Designing an antibody Fv against a schistosome dynein light chain

A histidine on a helix of dynein light chain from Schistosomatidae lay between the heavy and light chains of a modelled antibody Fv. All structures and outcomes here were computed, and none was confirmed by experiment.

Target sequence: MPDDQTKIIMAYMPKDMENNAINWFTEAYSTYTTFKDMADYLKQKFDHIYGRNWQCVIGRDFESSITHLDNNLIYFYSKSLEILLFKTAY

Starting Fv: VH: DVKLVESGGGLVKLGGSLKLSCAASGFTFSDYAMSWVRQTPEKRLELVAVIFPSGEQKYYPDTVKGRFTISRDNAQNTLYLQMSSLKSEDTALYYCARLDINELEAMDYWGQGTTLTVSS VL: DVVMTQTPLSLPVSLGDQASISCRSSQSLELFDGINYLHWYLQKPGQSPKLLIYKASNRFSGVPDRFSGSGSGTDFTLKISRVEAEDLGVYFCSQFYDYPFTFGGGTKLEIK

Modelled complex:
């Protein structure tokens, strides 16, 4: 059965940003039906509040190798999904 | 009552440095983003810097990036702006403003301002 | 940078008149969530700016209901239904859509 509890796997960001990432994902999940729209929402909220260039990946089973700006990454489970959110230089 | 009081303005030569302070009271300072906004002699308002609640994330427009540093002391409820390599176009009234990033997404309370004059 | 253009630059009125101030942005201020990130401020003579309207149409705490904001996308309007003496000053629109947040040039509301 999907795990519907939020679990932070890796967080390199301030606590207030962690909380916003989780809260805005929860909002996106309740609002949109596709992973693409959820990821677009979360990315756009972070771009809007914290400045460009945020990237967001949402899925059920993925591997990643990425470069991110220091203190600008969170990776968490929520609603049986994996959410990777990070900021790049470009 | 939300209160923001800027200080530290004055007359500074071209290329000089100055540090502004803003004392905050009447709210939980560490929960809010803060900003500096300046008003030029022509009365135009310009964003100068943003700092997020933890003090670890910051934004600067290109006009001041590399010359100005925003910082905060959450234990003392104080916001700072360290300015260096000052130019004549930096002459302005500098406001401290609270930035609500969760509900309003706006600068909801502003101080009275402190004046910086850059002379040749 | 998003450019904010206000008209008129000066708006002379009589007390009790309706006043209307226009703000136009160089790009849409509507985010993916359908919200327009356009705010209105009033700077009374000798004072700092004060928030009046946020997100195009919402009155900030303590702002009288004679102030109303409307518009979307690139065109926004602030209306004052019955101007009072305390309403005099310079009105600024601002955008919180994209960094750097920017302000309009201001509209001075003054008595004829």
């Amino acid at each position: 059965m999907p795990d519907d509890q939020t679990k932070i796997i890796m967080a390199y960001m301030p606590k207030d940003m962690e909380n916003n990432a989780i809260n805005w994902f929860t909002e996106a999940y309740s609002t949109y039906t596709t992973f693409k729209d959820m990821a677009d929402y979360l990315k756009q909220k972070f771009d809007h509040i914290y400045g460009r260039n945020w990237q967001c990946v949402i899925g059920r089973d993925f591997e990643s190798s990425i470069t991110h700006l220091d203190n600008n990454l969170i990776y968490f489970y929520s609603k049986s999904l994996e959410i990777l959110l990070f900021k790049t230089a470009y | 009552d939300v209160k923001l009081v800027e200080s530290g303005g004055g007359l500074v030569k071209l290329g000089g440095s100055l540090k502004l302070s803003c004392a905050a009271s009447g709210f939980t300072f560490s929960d809010y983003a803060m900003s500096w906004v300046r008003q030029t002699p022509e009365k135009r308002l310009e964003l100068v810097a943003v700092i997020f609640p933890s003090g670890e994330q910051k934004y600067y427009p290109d006009t001041v990036k590399g010359r100005f540093t925003i910082s905060r002391d959450n234990a003392q409820n104080t916001l700072y702006l360290q300015m260096s390599s000052l130019k004549s176009e930096d002459t302005a009234l500098y406001y401290c403003a609270r930035l609500d990033i969760n509900e309003l997404e706006a600068m909801d309370y502003w101080g009275q301002g402190t004046t910086l004059t850059v002379s040749s | 940078d998003v450019v904010m253009t206000q008209t008129p630059l000066s708006l002379p009125v009589s007390l009790g008149d309706q006043a209307s101030i226009s703000c136009r942005s160089s790009q849409s201020l509507e985010l993916f969530d359908g919200i327009n990130y356009l705010h209105w401020y009033l700077q009374k003579p000798g004072q700092s700016p004060k928030l009046l309207i946020y997100k195009a149409s919402n009155r900030f705490s303590g702002v009288p209901d004679r102030f109303s904001g409307s518009g979307s996308g690139t065109d926004f309007t602030l209306k004052i239904s019955r101007v009072e003496a305390e309403d005099l000053g310079v009105y600024f629109c601002s955008q919180f859509y994209d960094y750097p947040f920017t302000f309009g040039g201001g509209t001075k509301l003054e008595i004829k």

Numbering is sequential along each chain, and "heavy" and "light" always denote the antibody. At the start, that histidine, target H48, met CDR-H3, CDR-L1 and CDR-L3, while CDR-H2 reached from target I49 and Y50 to P14 and N71. Each design was made from the running best, initially the starting Fv.

1. Against the target, the heavy S54E + light L31D + light Y37F form was predicted to perform far worse than the running best. Heavy S54 had rested on target P14, and light L31 and Y37 on target H48. The variant could not be placed reliably, so the cost of the added charges could not be separated from that of the lost hydroxyls.

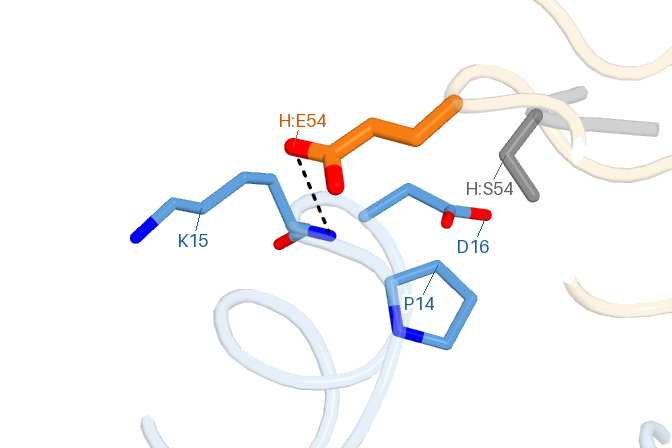
Heavy S54E near target P14, K15 and D16, with the old side chain gray, the new one orange and target residues blue. Each close-up shows one of several predicted models, with close polar atoms joined by dashes; a bond that most other predictions lack is treated as absent in the text.

2. Judged against the running best, heavy Q57L diminished predicted binding. The CDR-H2 glutamine had touched target M17 and hydrogen-bonded to the backbone of N71. Leucine lay against target P14, M17 and Y50 but could not make that bond, which the wider nonpolar contact apparently failed to repay.

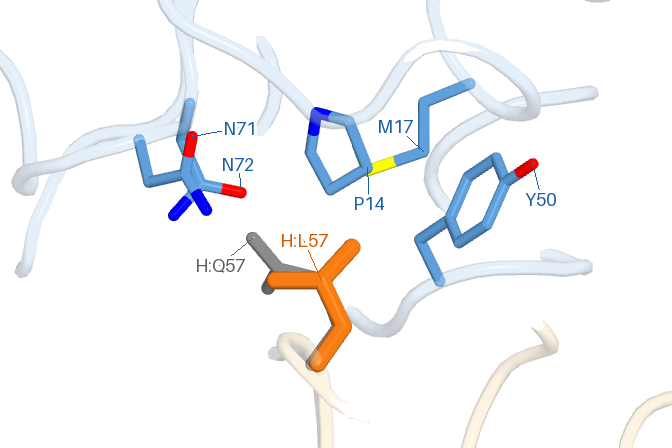
Heavy Q57L among target P14, M17, Y50 and N71.

3. Under heavy Q57I, computed affinity moved downward. Isoleucine touched target P14 and M17 and likewise gave up the bond to N71. That differently shaped hydrophobic residues both lost ground suggested that the glutamine's amide mattered.

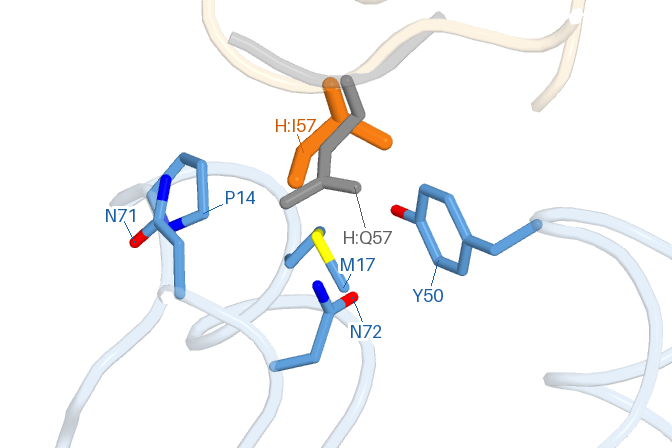
Heavy Q57I beside target P14, M17 and N71.

4. The heavy I101E + heavy N102Y + light D98N variant's predicted grip was far looser than before. In CDR-H3, I101 had lain against target I49 and N102 had hydrogen-bonded to target N20, while light D98 had formed a salt bridge with target R52. No dependable complex emerged, and any of these partnerships might have been the costly one to disturb.

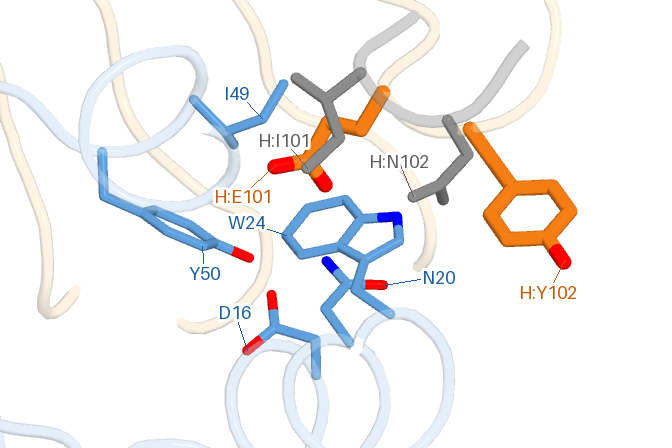
Heavy I101E + N102Y near target N20, W24 and I49.

5. With heavy F52Y, the modelled binder held the target less firmly. Tyrosine kept the phenylalanine's contacts with target I49 and Y50 and added a hydrogen bond to the I49 backbone. The contacts did not explain the decline, although stripping water from a hydroxyl can cost more than its new bond returns.

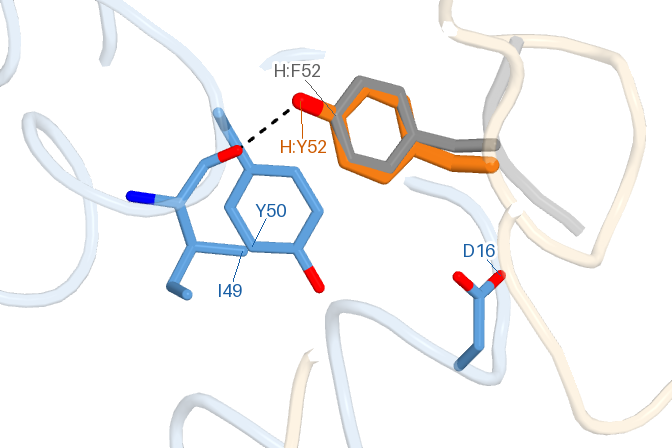
Heavy F52Y against target I49 and Y50.

6. Heavy Q57Y + heavy N102T + light D98G registered a large fall in predicted affinity. The mutations replaced the polar partners of target N71, N20 and R52 together. The resulting pose was too uncertain to interpret, and no single mutation could be blamed.

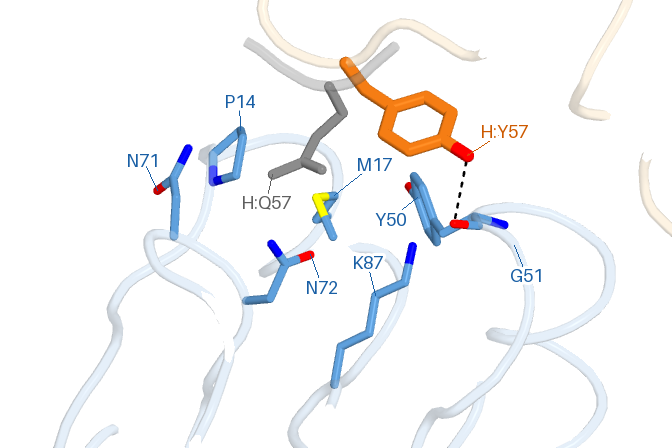
Heavy Q57Y near target P14, M17, Y50 and N71.

7. The heavy F52E form was predicted to perform far worse than the running best. A carboxylate replaced the ring that had covered target I49 and Y50, and the binder found no convincing position. Together with design 5, this suggested that the patch preferred a wholly nonpolar partner.

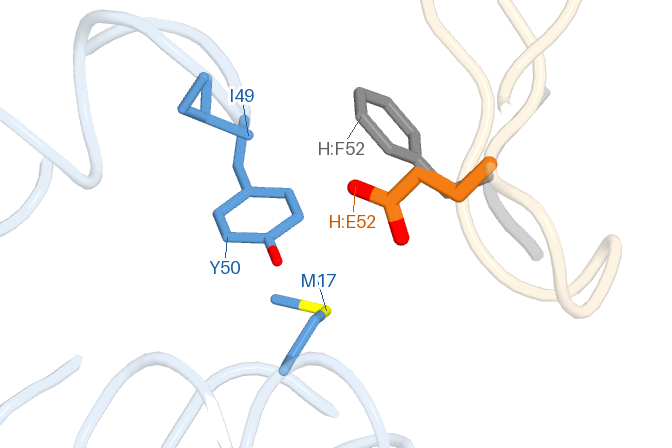
Heavy F52E near target M17, I49 and Y50.

8. Relative to the running best, light Y99V weakened predicted binding. The CDR-L3 tyrosine had touched target I49 and G51 and hydrogen-bonded to the I49 backbone. Valine retained only the G51 contact, presumably lacking both the reach and the hydroxyl, and light Y97 lost its backbone bond to target H48.

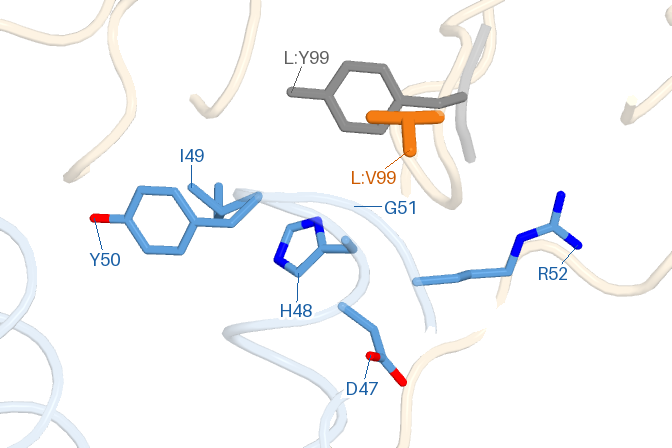
Light Y99V beside target H48, I49 and G51.

9. Under light F96L, computed affinity moved upward, and the design became the running best. Position 96 in CDR-L3 bonded to target H48 through its backbone both before and after. The new contacts lay in CDR-L1, where L31 reached target Q44 and F32 reached target D37 and D40. The benefit was probably indirect, perhaps because the smaller side chain let the loops settle differently.

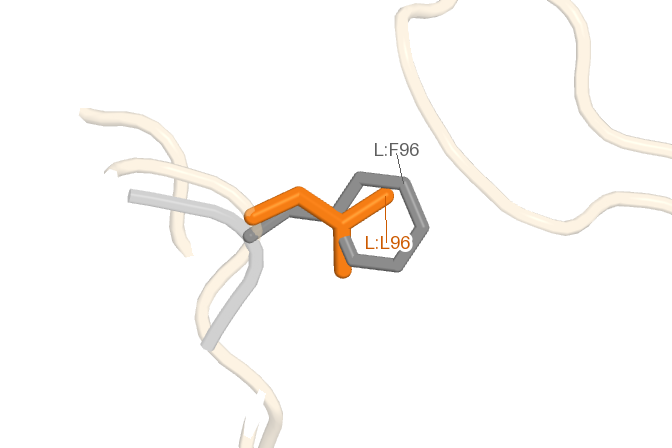
Light F96L, with no target residue close enough to be drawn.

10. The light D33L variant's predicted grip was looser than before. The CDR-L1 aspartate had rested against target Y41, whereas leucine met target T31. Heavy S54 also left target P14, heavy N102 lost its bond to target N20, and light L31 left target Q44. Such scattered losses suggested a small shift of the whole Fv.

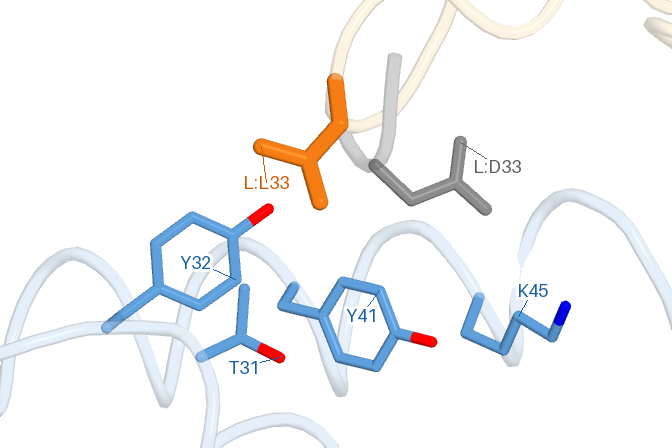
Light D33L near target T31, Y32, Y41 and K45.

11. With light L31M + F32L + Y37E, the modelled binder held the target more firmly, and all three mutations were carried forward. M31 kept contact with target Q44 and H48 but left K45. L32 retained target D40 and Q44, including a backbone bond to Q44, while giving up the ring's contacts with target Y32, D37 and Y41. E37 still touched target H48 but lacked the tyrosine's hydrogen bond to K45. These thinner contacts did not explain the gain, which could be credited only to the set.

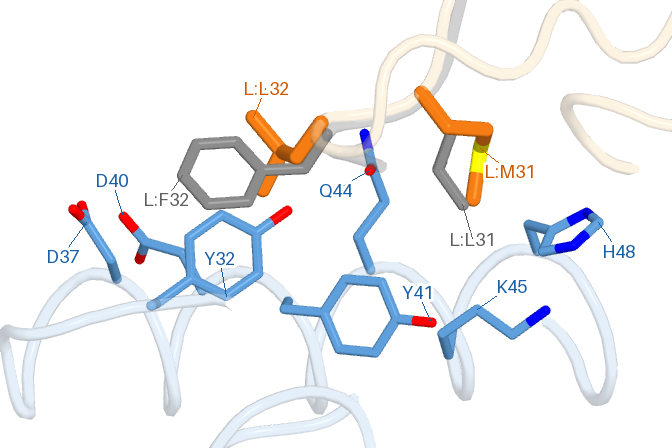
Light F32L + L31M near target D40, Y41, Q44, K45 and H48.

12. Light E37D registered a large drop in predicted affinity. Aspartate stayed against target H48 and even hydrogen-bonded to it, while light Y97 regained a backbone bond to H48 and light Y99 lost contact with target Y50. The contacts hardly accounted for so large a change. Since the charge was the same, the shorter reach may have drawn the interface out of alignment.

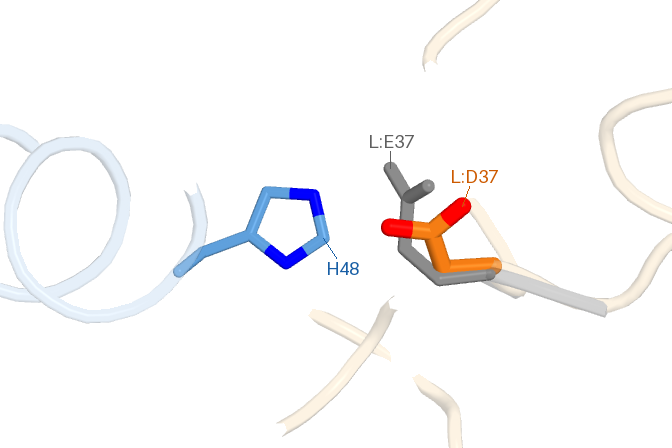
Light E37D beside target H48.

13. The light L32N + Y97W + F101L form was predicted to perform far worse than the running best. N32 kept the backbone bond to target Q44 but lost the leucine's contact with D40 and Q44. W97 lay against target H48 and made backbone bonds to H48 and R52, where tyrosine had only grazed Q44 and H48. L101 lost the phenylalanine's faint touch on H48. Heavy E105 and light L96 lost their bonds to H48, and light E37 its contact, so disruption around the histidine was a plausible cause.

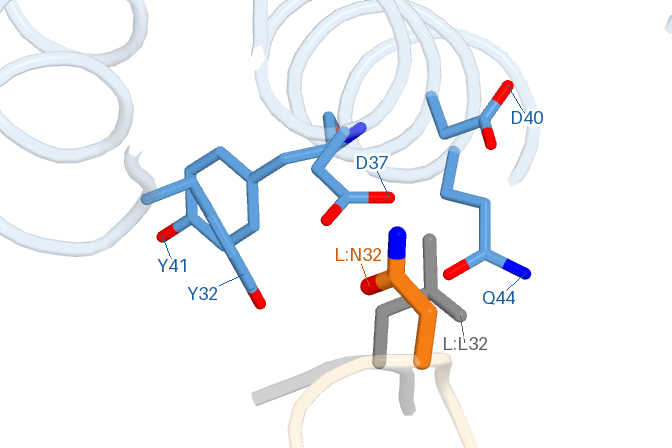
Light L32N near target D40, Y41 and Q44.

14. Judged against the running best, light F101Y improved predicted binding and was kept. The CDR-L3 phenylalanine had only brushed target H48, whereas tyrosine hydrogen-bonded to its backbone. With no other contact changing, the added hydroxyl was the likely source of the gain. The same exchange had been unfavorable at heavy 52, where the ring already sat snugly on hydrophobic residues.

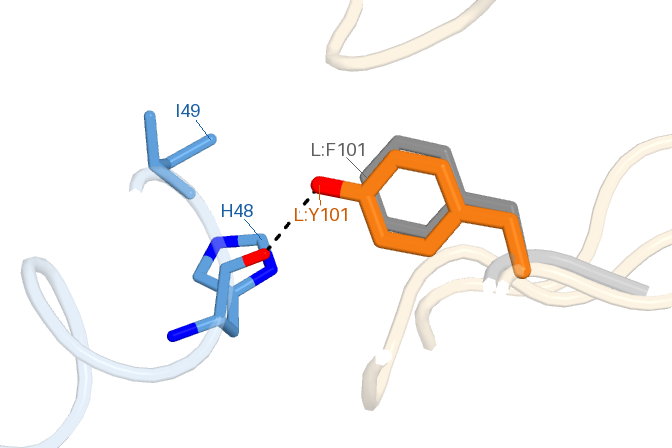
Light F101Y beside target H48 and I49.

15. Under heavy S54H + heavy E56D + light D98N, computed affinity moved sharply downward. H54 kept target P14 and added a hydrogen bond to D16. The shorter D56 still touched P14 but no longer bonded to target N71, and neutral N98 lost the salt bridge to target R52. Those losses probably outweighed the new bond, though their shares were unknown.

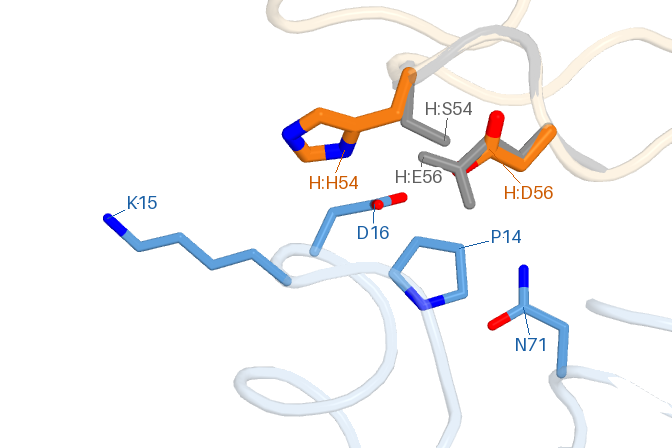
Heavy S54H + E56D near target P14, D16 and N71.

16. The heavy E56G + heavy N102L + light L32Y variant's predicted grip was far looser than before. G56 and L102 only skimmed the target, forfeiting the hydrogen bonds to N71 and N20. Light Y32 spread over target Y32, D37 and D40 and bonded to D37. That broader contact apparently did not offset the heavy-chain losses, although its own effect was not isolated.

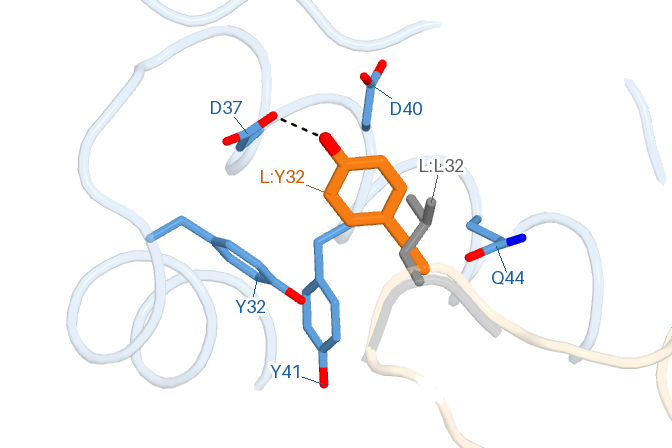
Light L32Y among target Y32, D37, D40 and Q44.

17. With light L32P, the modelled binder held the target less firmly. Proline still touched target Q44 but lost D40, and a backbone bond to target Y32 replaced the one to Q44. Light Y97 also lost a hydrogen bond to Q44. Proline has no backbone NH and restricts a loop's shape, and either property could have unseated CDR-L1.

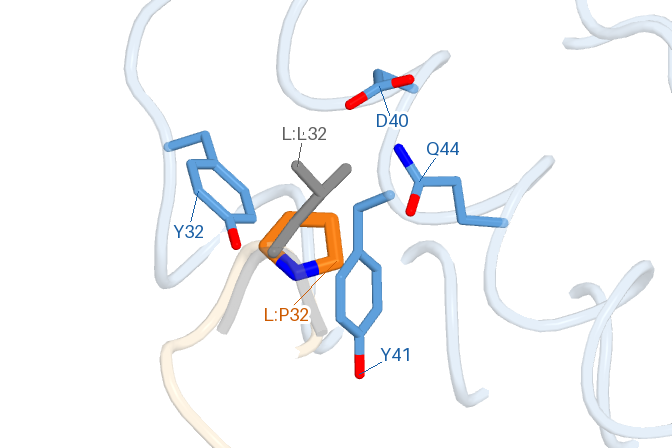
Light L32P near target Y32, D40 and Q44.

18. Heavy E105Q + light L32F + light Y97R registered a steep fall in predicted affinity. Heavy E105 had formed a salt bridge with target K45, bonded to H48 and touched I49, while light L32 and Y97 had engaged target Q44. No trustworthy arrangement resulted. Removing an acid and adding a base near K45 was a plausible cause, but the mutations were not separated.

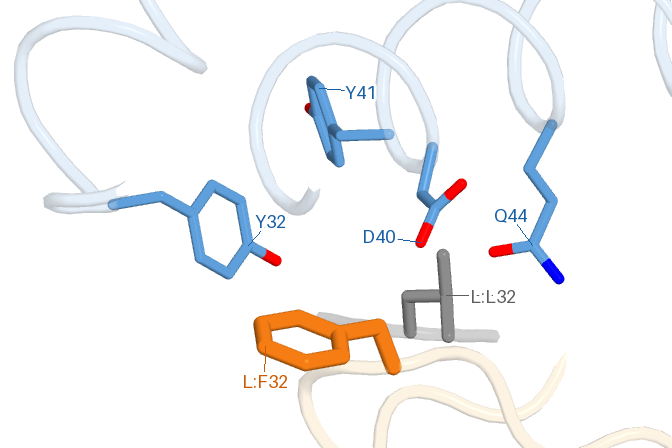
Light L32F near target D40, Y41 and Q44, with the variant laid onto the earlier design's pose.

The best design overall was design 14, which carried light L31M + F32L + Y37E + F96L + F101Y and an unchanged heavy chain. It was predicted to bind far better than the starting Fv, with a confidently modelled interface.

Final Fv: VH: DVKLVESGGGLVKLGGSLKLSCAASGFTFSDYAMSWVRQTPEKRLELVAVIFPSGEQKYYPDTVKGRFTISRDNAQNTLYLQMSSLKSEDTALYYCARLDINELEAMDYWGQGTTLTVSS VL: DVVMTQTPLSLPVSLGDQASISCRSSQSLEMLDGINELHWYLQKPGQSPKLLIYKASNRFSGVPDRFSGSGSGTDFTLKISRVEAEDLGVYFCSQLYDYPYTFGGGTKLEIK

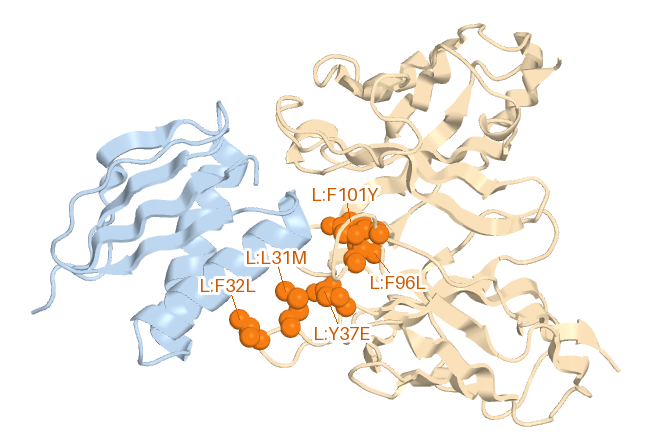
The final complex, with the target pale blue, the binder pale orange and side chains that differ from the start shown as orange spheres.

The predictions favored a binder centered on target H48 and I49, with tyrosines at light 99 and 101 bonding to their backbone, glutamate rather than aspartate at light 37, and phenylalanine at heavy 52 covering I49 and Y50. They also favored leucine at light 96, aspartate at light 33 by target Y41 and, as a set with light E37, methionine and leucine at light 31 and 32 against target Q44. Around this center, they favored glutamine at heavy 57 for the target N71 backbone. On evidence from combined mutations only, they supported keeping heavy E105 opposite target K45, light D98 opposite R52, heavy E56 at N71 and heavy N102 at N20. They disfavored polar groups at heavy 52, aliphatic residues at heavy 57, a short side chain at light 99 and proline at light 32, and an extra contact or hydrogen bond did not by itself assure a predicted gain.